Designing a nanobody against a glycosyl hydrolase family 31 C-terminal domain

This site asks a binder to cover greasy helix and strand surfaces while also accommodating loops rich in polar groups. Burying hydrocarbon is generally favourable, but burying a polar group costs energy unless a new partner replaces water. The target is a bacterial glycosyl hydrolase family 31 C-terminal domain-containing protein, and the binder is a nanobody.

Target sequence: MAHLHEQFSATILQLANESAHTGESIVRHMDYVFPHLGYANIKDQFMLGDSILVAPVLAQGAVTKTIHFPAGNWQGDDGSVVIGPKIAVVNAPIERLPWYRRLK

Starting nanobody: EVQLQESGGGLVQAGGSLRLSCAASGSEFWMFHQGWYRQAPGKQREVVAVIFHTRWWAYVDSVKGRFTISRDNAKNTVYLQMNSLKPEDTAVYYCNVYDARIPDMGEWGKGTLVTVSS

Co-folded model of the target and the binder:
Amino acid sequence: MAHLHEQFSATILQLANESAHTGESIVRHMDYVFPHLGYANIKDQFMLGDSILVAPVLAQGAVTKTIHFPAGNWQGDDGSVVIGPKIAVVNAPIERLPWYRRLK
Amino acid sequence: EVQLQESGGGLVQAGGSLRLSCAASGSEFWMFHQGWYRQAPGKQREVVAVIFHTRWWAYVDSVKGRFTISRDNAKNTVYLQMNSLKPEDTAVYYCNVYDARIPDMGEWGKGTLVTVSS
């Protein structure tokens, strides 16, 4: 848990430094990272770099989130593992920002 | 499209403090990623601090313990509190914000100059 938080911060700084030089976004659309998989219209989840999926809850009062997972093993901020490709509903209590790191 | 305006720069003595502001307009400011960057004369632009959502932030090592990034969602404004300023902090400071609902690149402000004299 604490290990994932520290690695997340390091990844954010690396991407921010790259963005400072290249102008490319730290936040990447799902379709940018995973082209040709039907993600072009997804507006409520996105990637940080190539390996971190973030899915904020946008609906007022919602405590679950429907997430489109690409192929791979995805380890969540809550310690769960989701094996894609699939669409899954996850628990998202009000203080949680759902995020998942792609495992090798 | 988001429009950004930085303010709060100026001339300050070493050891002093400044608070930079970055006001965002033109879209909903509920997300997502905001950052402060700086460019010293003759150098490449570098990251200073980033804030992600409401609870996640990171700082480049040279400013840890001295700078604090924060935001006020009601005012669509992100701040950089800069304490214990050093001459090497002299740079033009830029803010950048991303709206996750817009698939294009994030927006850059025009910058605000910070000069720290010894």

All structures and binding outcomes here are computed, not measured. Numbering is sequential along each chain rather than by an antibody scheme. Mutations are always in the binder, and each variant is compared with the parent, the best design so far.

1. The p.Phe52Tyr, p.Ala58Leu variant, modelled with the target, is seemingly a weaker binder. In the parent's CDR2, Phe52 rests against target Phe8, Ile12, Phe46 and Leu48, and Ala58 against target Ser9 and Leu13. Added bulk may crowd these surfaces, but the variant cannot be placed reliably, so the cause is uncertain.

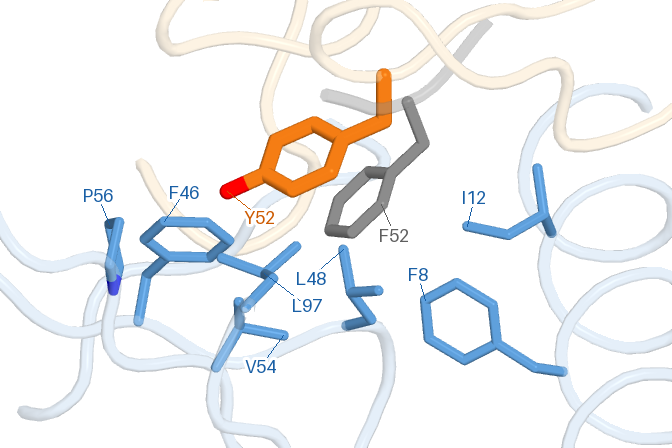
Position 52 with p.Phe52Tyr overlaid on the parent's pose (old side chain gray, new orange), near target Phe8, Ile12, Phe46 and Leu48 (blue). These views use one predicted model apiece and draw its polar contacts as dashes; some don't hold up in repeat predictions, and the text doesn't count them.

2. When you put p.Phe32Tyr and p.Ala100Trp into the binder, predicted affinity holds. Position 32 makes no lasting contact either way. In CDR3, Trp100 spreads over target Val27 and Lys43 through Phe46, where alanine only grazed, yet the extra coverage brings no evident gain.

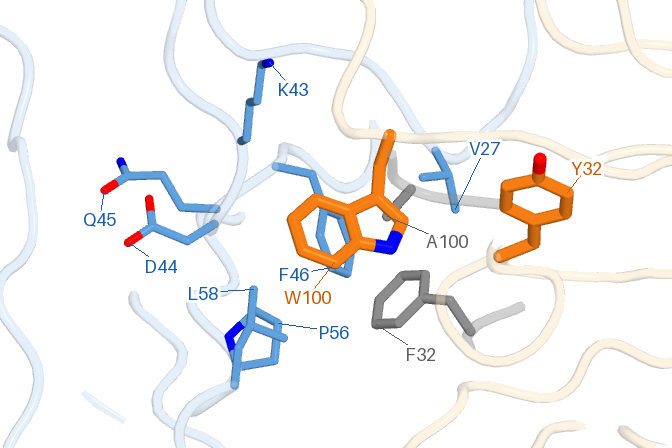
Mutations p.Ala100Trp and p.Phe32Tyr, with target Val27, Lys43 and Phe46.

3. The p.Asp104Glu variant's computed affinity probably stays level with the parent's. The longer acid just brushes target Ser25, while aspartate had no stable partner.

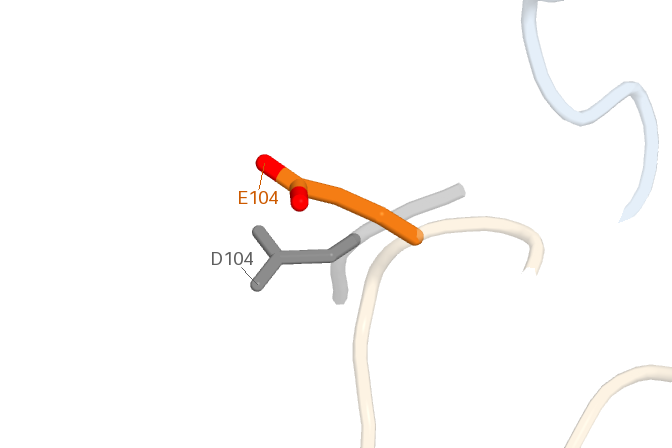
Mutation p.Asp104Glu, with the parent overlaid on the new pose.

4. The p.His33Leu variant, modelled with the target, is seemingly a stronger binder. In CDR1, histidine lay against target Val27, whereas leucine reaches target Ile12 and Ile26. The pose shifts, separating binder Phe52 from target Phe46 and binder Met105 from target Gly23. An aliphatic side chain plausibly suits these hydrocarbon neighbours better than a polar ring does. This variant becomes the parent.

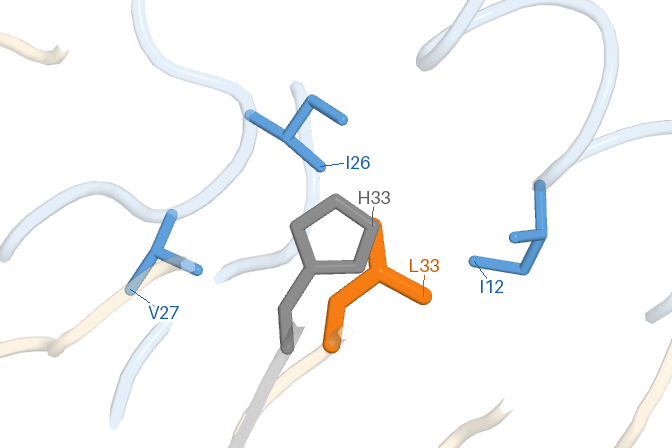
Mutation p.His33Leu, with target Ile12, Ile26 and Val27.

5. With p.His53Met and p.Tyr98Leu, predicted affinity holds. Met53 keeps target Leu97 and adds Pro56. Leu98 gives up tyrosine's hydrogen bond to target Ser19, but meets Ala16 and bonds backbone to backbone with Ile26 and Val27. The pose shifts and binder Trp56 leaves target Phe8 and Trp99, so gains and losses may cancel.

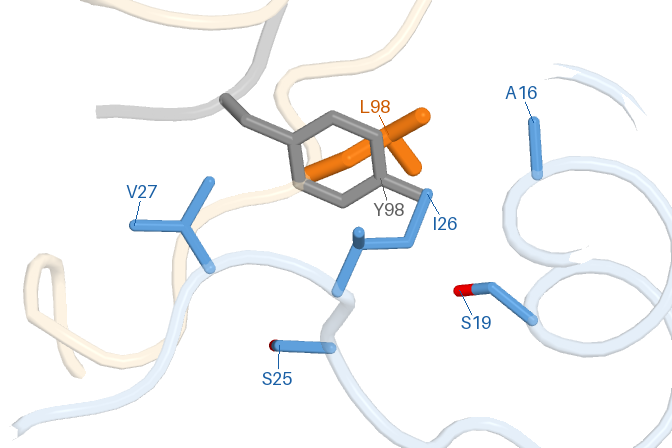
Mutation p.Tyr98Leu, with target Ala16, Ser19, Ile26 and Val27.

6. The computed affinity of the p.Leu33His, p.Ala100Gln variant probably sinks below the parent's. His33 touches target Ile26 and Val27 but misses Ile12, and Gln100 only skims target His29. As the pose moves, binder Phe52 trades target Phe8, Val54 and Leu97 for Ile12. This agrees with variant 4's preference for leucine, although glutamine may contribute.

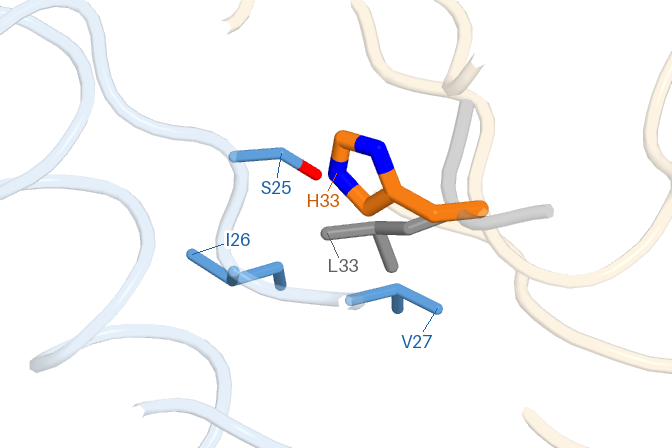
Mutation p.Leu33His near target Ser25, Ile26 and Val27, with the parent overlaid on the new pose.

7. The modelled p.Met31Trp, p.Tyr98Ile variant seems no different as a binder. Neither residue at 31 engages the target steadily. Ile98 retains target Val27 but loses Ile26 and the Ser19 hydrogen bond, suggesting that tyrosine's bond is dispensable.

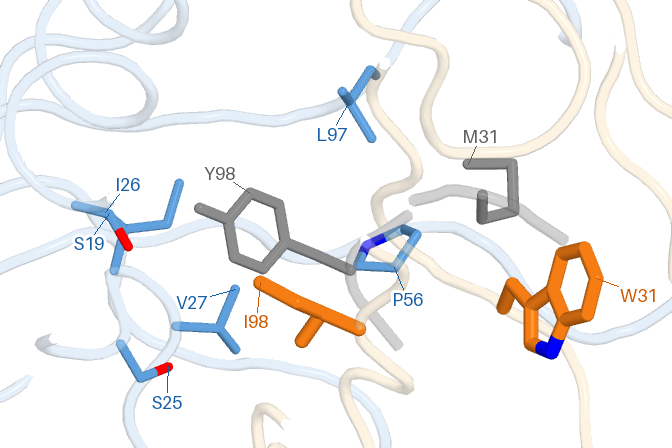
Mutations p.Tyr98Ile and p.Met31Trp, with target Ser19, Val27 and Pro56.

8. When you introduce p.Phe52Tyr and p.His53Ile, predicted affinity is essentially unchanged. Tyr52 exchanges target Leu48 and Val54 for Ile12 and a hydrogen bond to Ser9, while Ile53 keeps histidine's contact with target Leu97. Tyrosine can therefore fit, which casts suspicion on Leu58 in variant 1, though the parent differed there.

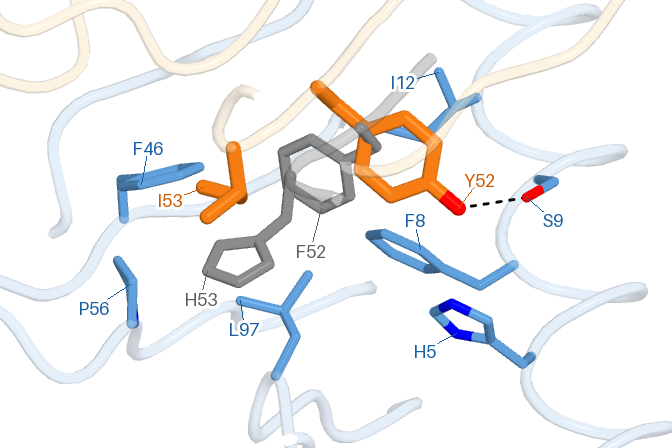
Mutations p.Phe52Tyr and p.His53Ile, with target Phe8, Ser9, Ile12 and Leu97.

9. The p.Tyr59Phe variant's computed affinity probably matches the parent's. Either ring lies at the fringe of target Leu13, so the hydroxyl appears unimportant.

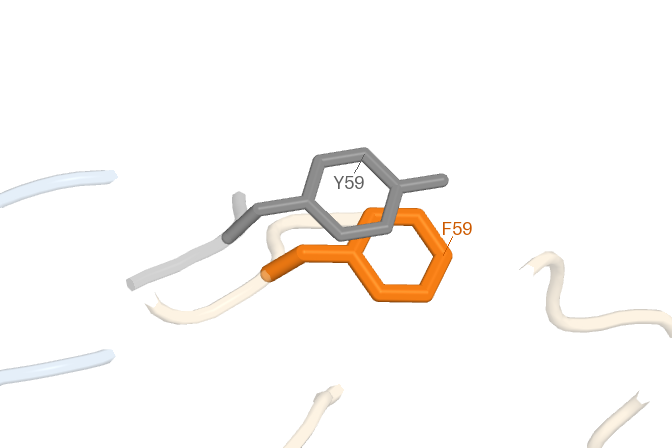
Mutation p.Tyr59Phe, with no target residue close enough to draw.

10. The modelled p.Val50Glu, p.Phe52Tyr variant is seemingly a much weaker binder, and has no trustworthy pose. The parent's Val50 sits on target Ile12. Since Tyr52 was tolerated in variant 8, the likelier cause is a carboxylate forced against the hydrophobic helix without a compensating partner.

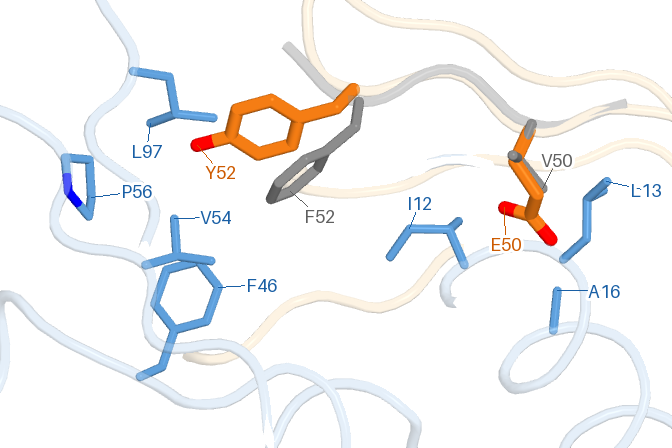
Mutations p.Val50Glu and p.Phe52Tyr overlaid on the parent's pose, near target Ile12, Leu13 and Phe46.

11. Put in p.Leu33Ile and p.Arg55Lys, and predicted affinity holds. Ile33 keeps target Ile26 and swaps Ile12 for Val27. Lys55 hydrogen-bonds to the backbone of target Glu95, which arginine hardly reached. Position 33 may need aliphatic character more than one exact shape.

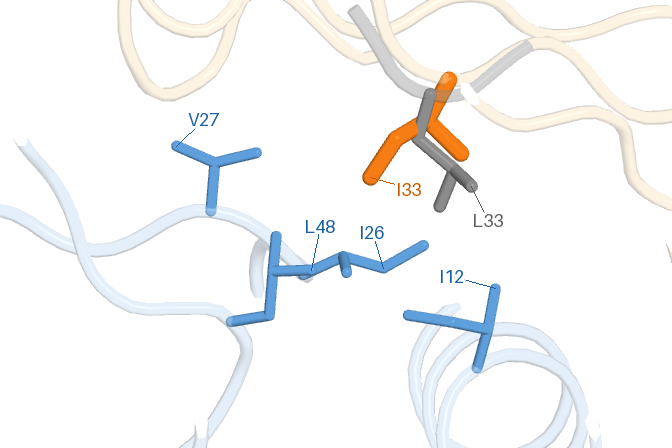
Mutation p.Leu33Ile, with target Ile12, Ile26 and Val27.

12. The computed affinity of the p.Trp56Ser, p.Ala100Phe variant probably stays level. Serine abandons tryptophan's contacts with target His5, Phe8, Asp77 and Trp99, while Phe100 gains target Phe46 and Pro56. Either these changes offset each other or tryptophan contributes little.

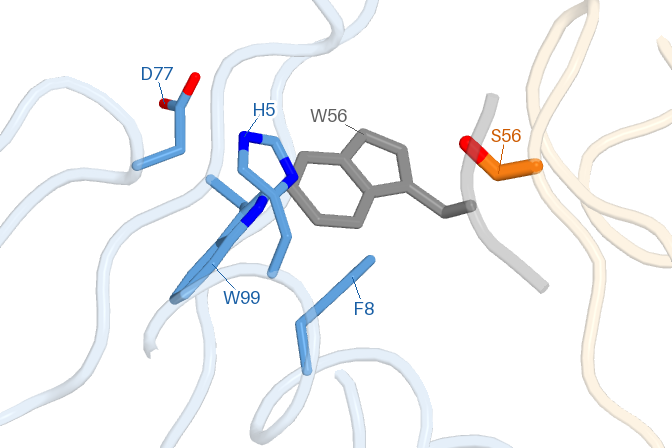
Mutation p.Trp56Ser, with target His5, Phe8, Asp77 and Trp99.

13. The modelled p.Met31Leu variant seems to bind much as the parent does. Neither side chain holds a target contact, and losing the contacts of binder Trp30 with target Leu58 and binder Leu33 with target Ile12 has no clear cost.

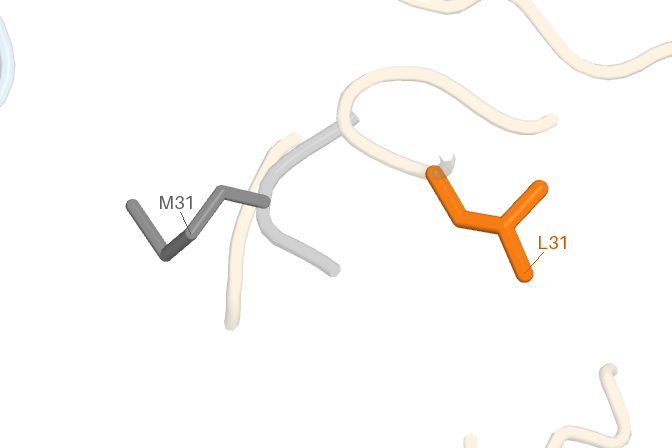
Mutation p.Met31Leu, with the parent overlaid on the new pose.

14. When you put p.Tyr98Glu and p.Met105Arg into the binder, predicted affinity rises. Glu98 drops the bond to target Ser19, lies along Ser25 to Val27, and hydrogen-bonds to the backbone of Ile26 and Val27. A carboxylate is well suited to accepting bonds from a loop's amide groups. Arg105, like methionine, only grazes target Ser25, while binder Pro103 gains target Arg28 and His29. The contacts point towards Glu98, but neither mutation is tested alone. Both pass into the new parent.

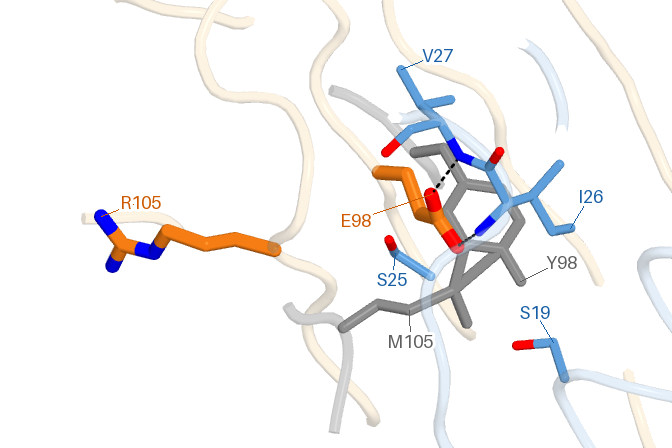
Mutations p.Tyr98Glu and p.Met105Arg, with target Ser25, Ile26 and Val27.

15. The p.His53Asp, p.Asp104Val variant's computed affinity probably remains at the parent's level. Asp53 still touches target Leu97. Val104 loses aspartate's hydrogen bonds to the backbone of target Val27 and His29, perhaps offset by new bonds from binder Arg55 and Arg105 to target Ile94 and Ser19, respectively.

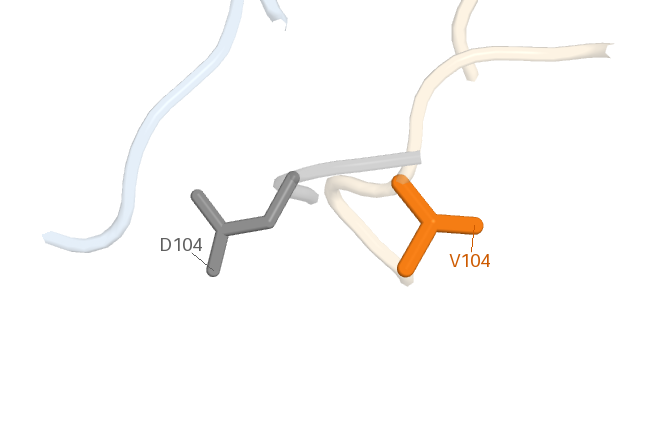
Mutation p.Asp104Val, with the parent overlaid on the new pose.

16. The modelled p.Phe52Leu variant is seemingly no different as a binder. Leucine keeps target Leu97 but not Phe46 or Val54, so an aromatic ring appears optional here.

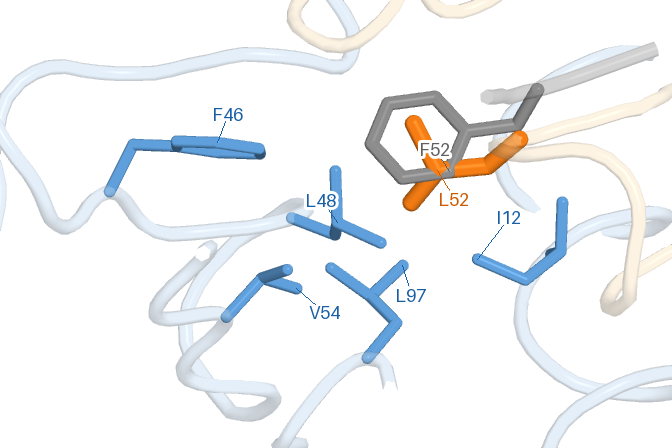
Mutation p.Phe52Leu, with target Phe46, Val54 and Leu97.

17. With p.Pro103Trp and p.Arg105Ile, predicted affinity holds. Trp103 adds target Phe46 to proline's contacts with Val27 through His29, and Ile105 settles on target Glu24 and Ser25. Binder Asp104 loses its bonds to the target backbone, possibly cancelling the added packing.

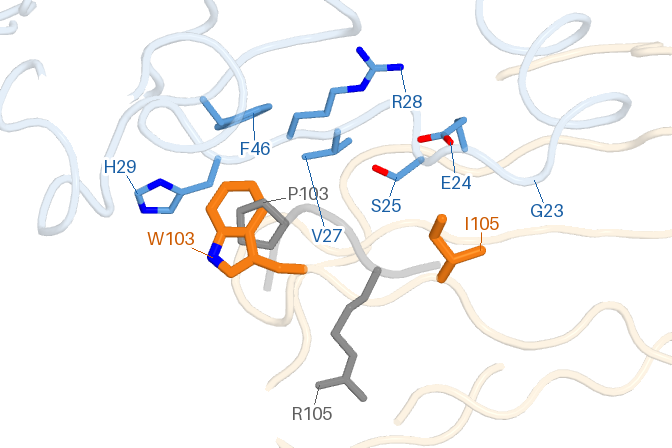
Mutations p.Pro103Trp and p.Arg105Ile, with target Ser25, Arg28, His29 and Phe46.

18. The computed affinity of the p.Arg55Ser, p.Glu98Asp variant probably falls below the parent's. Ser55 loses the packing and backbone hydrogen bond that arginine makes with target Glu95 in this parent. Asp98 keeps glutamate's partners, but binder Arg45, His53 and Ala100 lose their contacts with target Ala20, Leu97 and Phe46, respectively. The shorter acid may pull the binder out of position, or the arginine may be missed; this pair cannot tell us which.

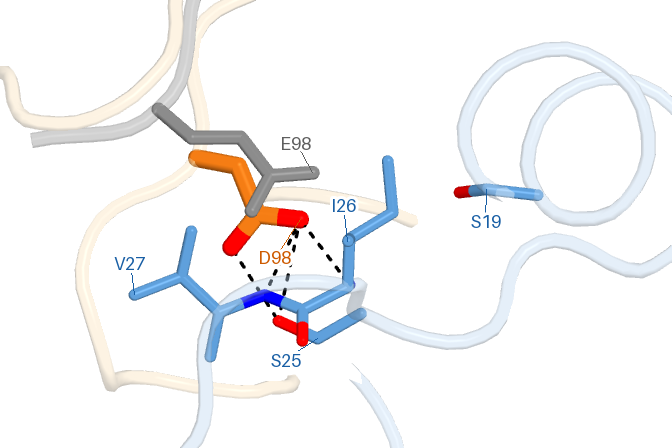
Mutation p.Glu98Asp, with target Ser25, Ile26 and Val27.

19. The p.Trp56Tyr, p.Gly106Asn variant, modelled with the target, is seemingly a much stronger binder. Tyr56 preserves packing on target His5 and Phe8 and adds hydrogen bonds to His5 and Trp99. Where glycine had no steady contact, Asn106 lies on target Ser25 and bonds to the backbone of Gly23 and Glu24. Binder Arg45 also gains a bond to the backbone of target Ala20. Well-placed polar groups at both ends of the site plausibly explain the gain, though their shares are unknown. Both mutations are kept.

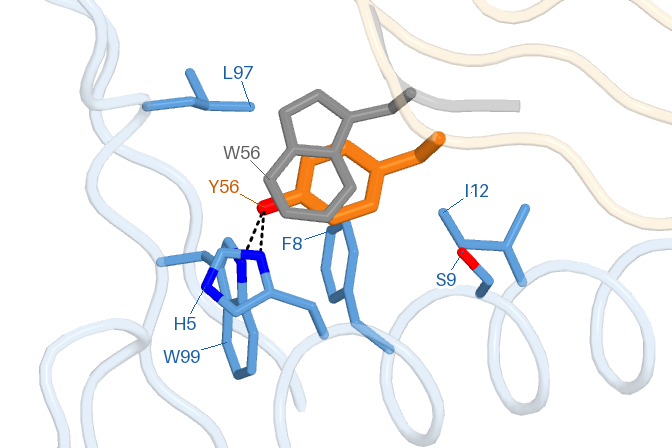
Mutation p.Trp56Tyr, with target His5, Phe8 and Trp99.

Variant 19 is the best design overall, carrying p.His33Leu, p.Trp56Tyr, p.Tyr98Glu, p.Met105Arg and p.Gly106Asn. It has a confidently modelled interface and is predicted to bind far better than the starting nanobody.

Final nanobody: EVQLQESGGGLVQAGGSLRLSCAASGSEFWMFLQGWYRQAPGKQREVVAVIFHTRYWAYVDSVKGRFTISRDNAKNTVYLQMNSLKPEDTAVYYCNVEDARIPDRNEWGKGTLVTVSS

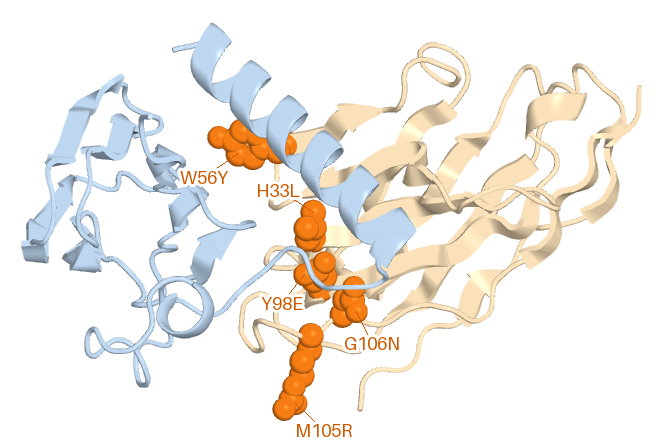
The final complex, with the target pale blue, the binder pale orange and side chains that differ from the start as orange spheres.

For this target, the predictions favour a hydrophobic centre bordered by hydrogen bonds. At the centre, they favour an aliphatic residue at binder position 33 against target Ile26 and Val27, valine at 50 against Ile12 and Leu13, and a sizeable, mostly nonpolar residue at 52 near Phe8, Phe46 and Leu97. Binder Tyr37, Val47 and Ala58 cover more of the target helix. At the border, they favour Glu98 and Asn106 bonding to the target backbone between Gly23 and Val27, and Tyr56 bonding to target His5 and Trp99, although each arrived with a second mutation.

The predictions argue against charge at binder position 50 and histidine at 33 and, less certainly, against enlarging 58 or shortening 55 and 98 together. Changes at binder positions 31, 53, 59 and 104, or added bulk at 100 and 103, bring no predicted gain, so covering more of the target is not enough by itself.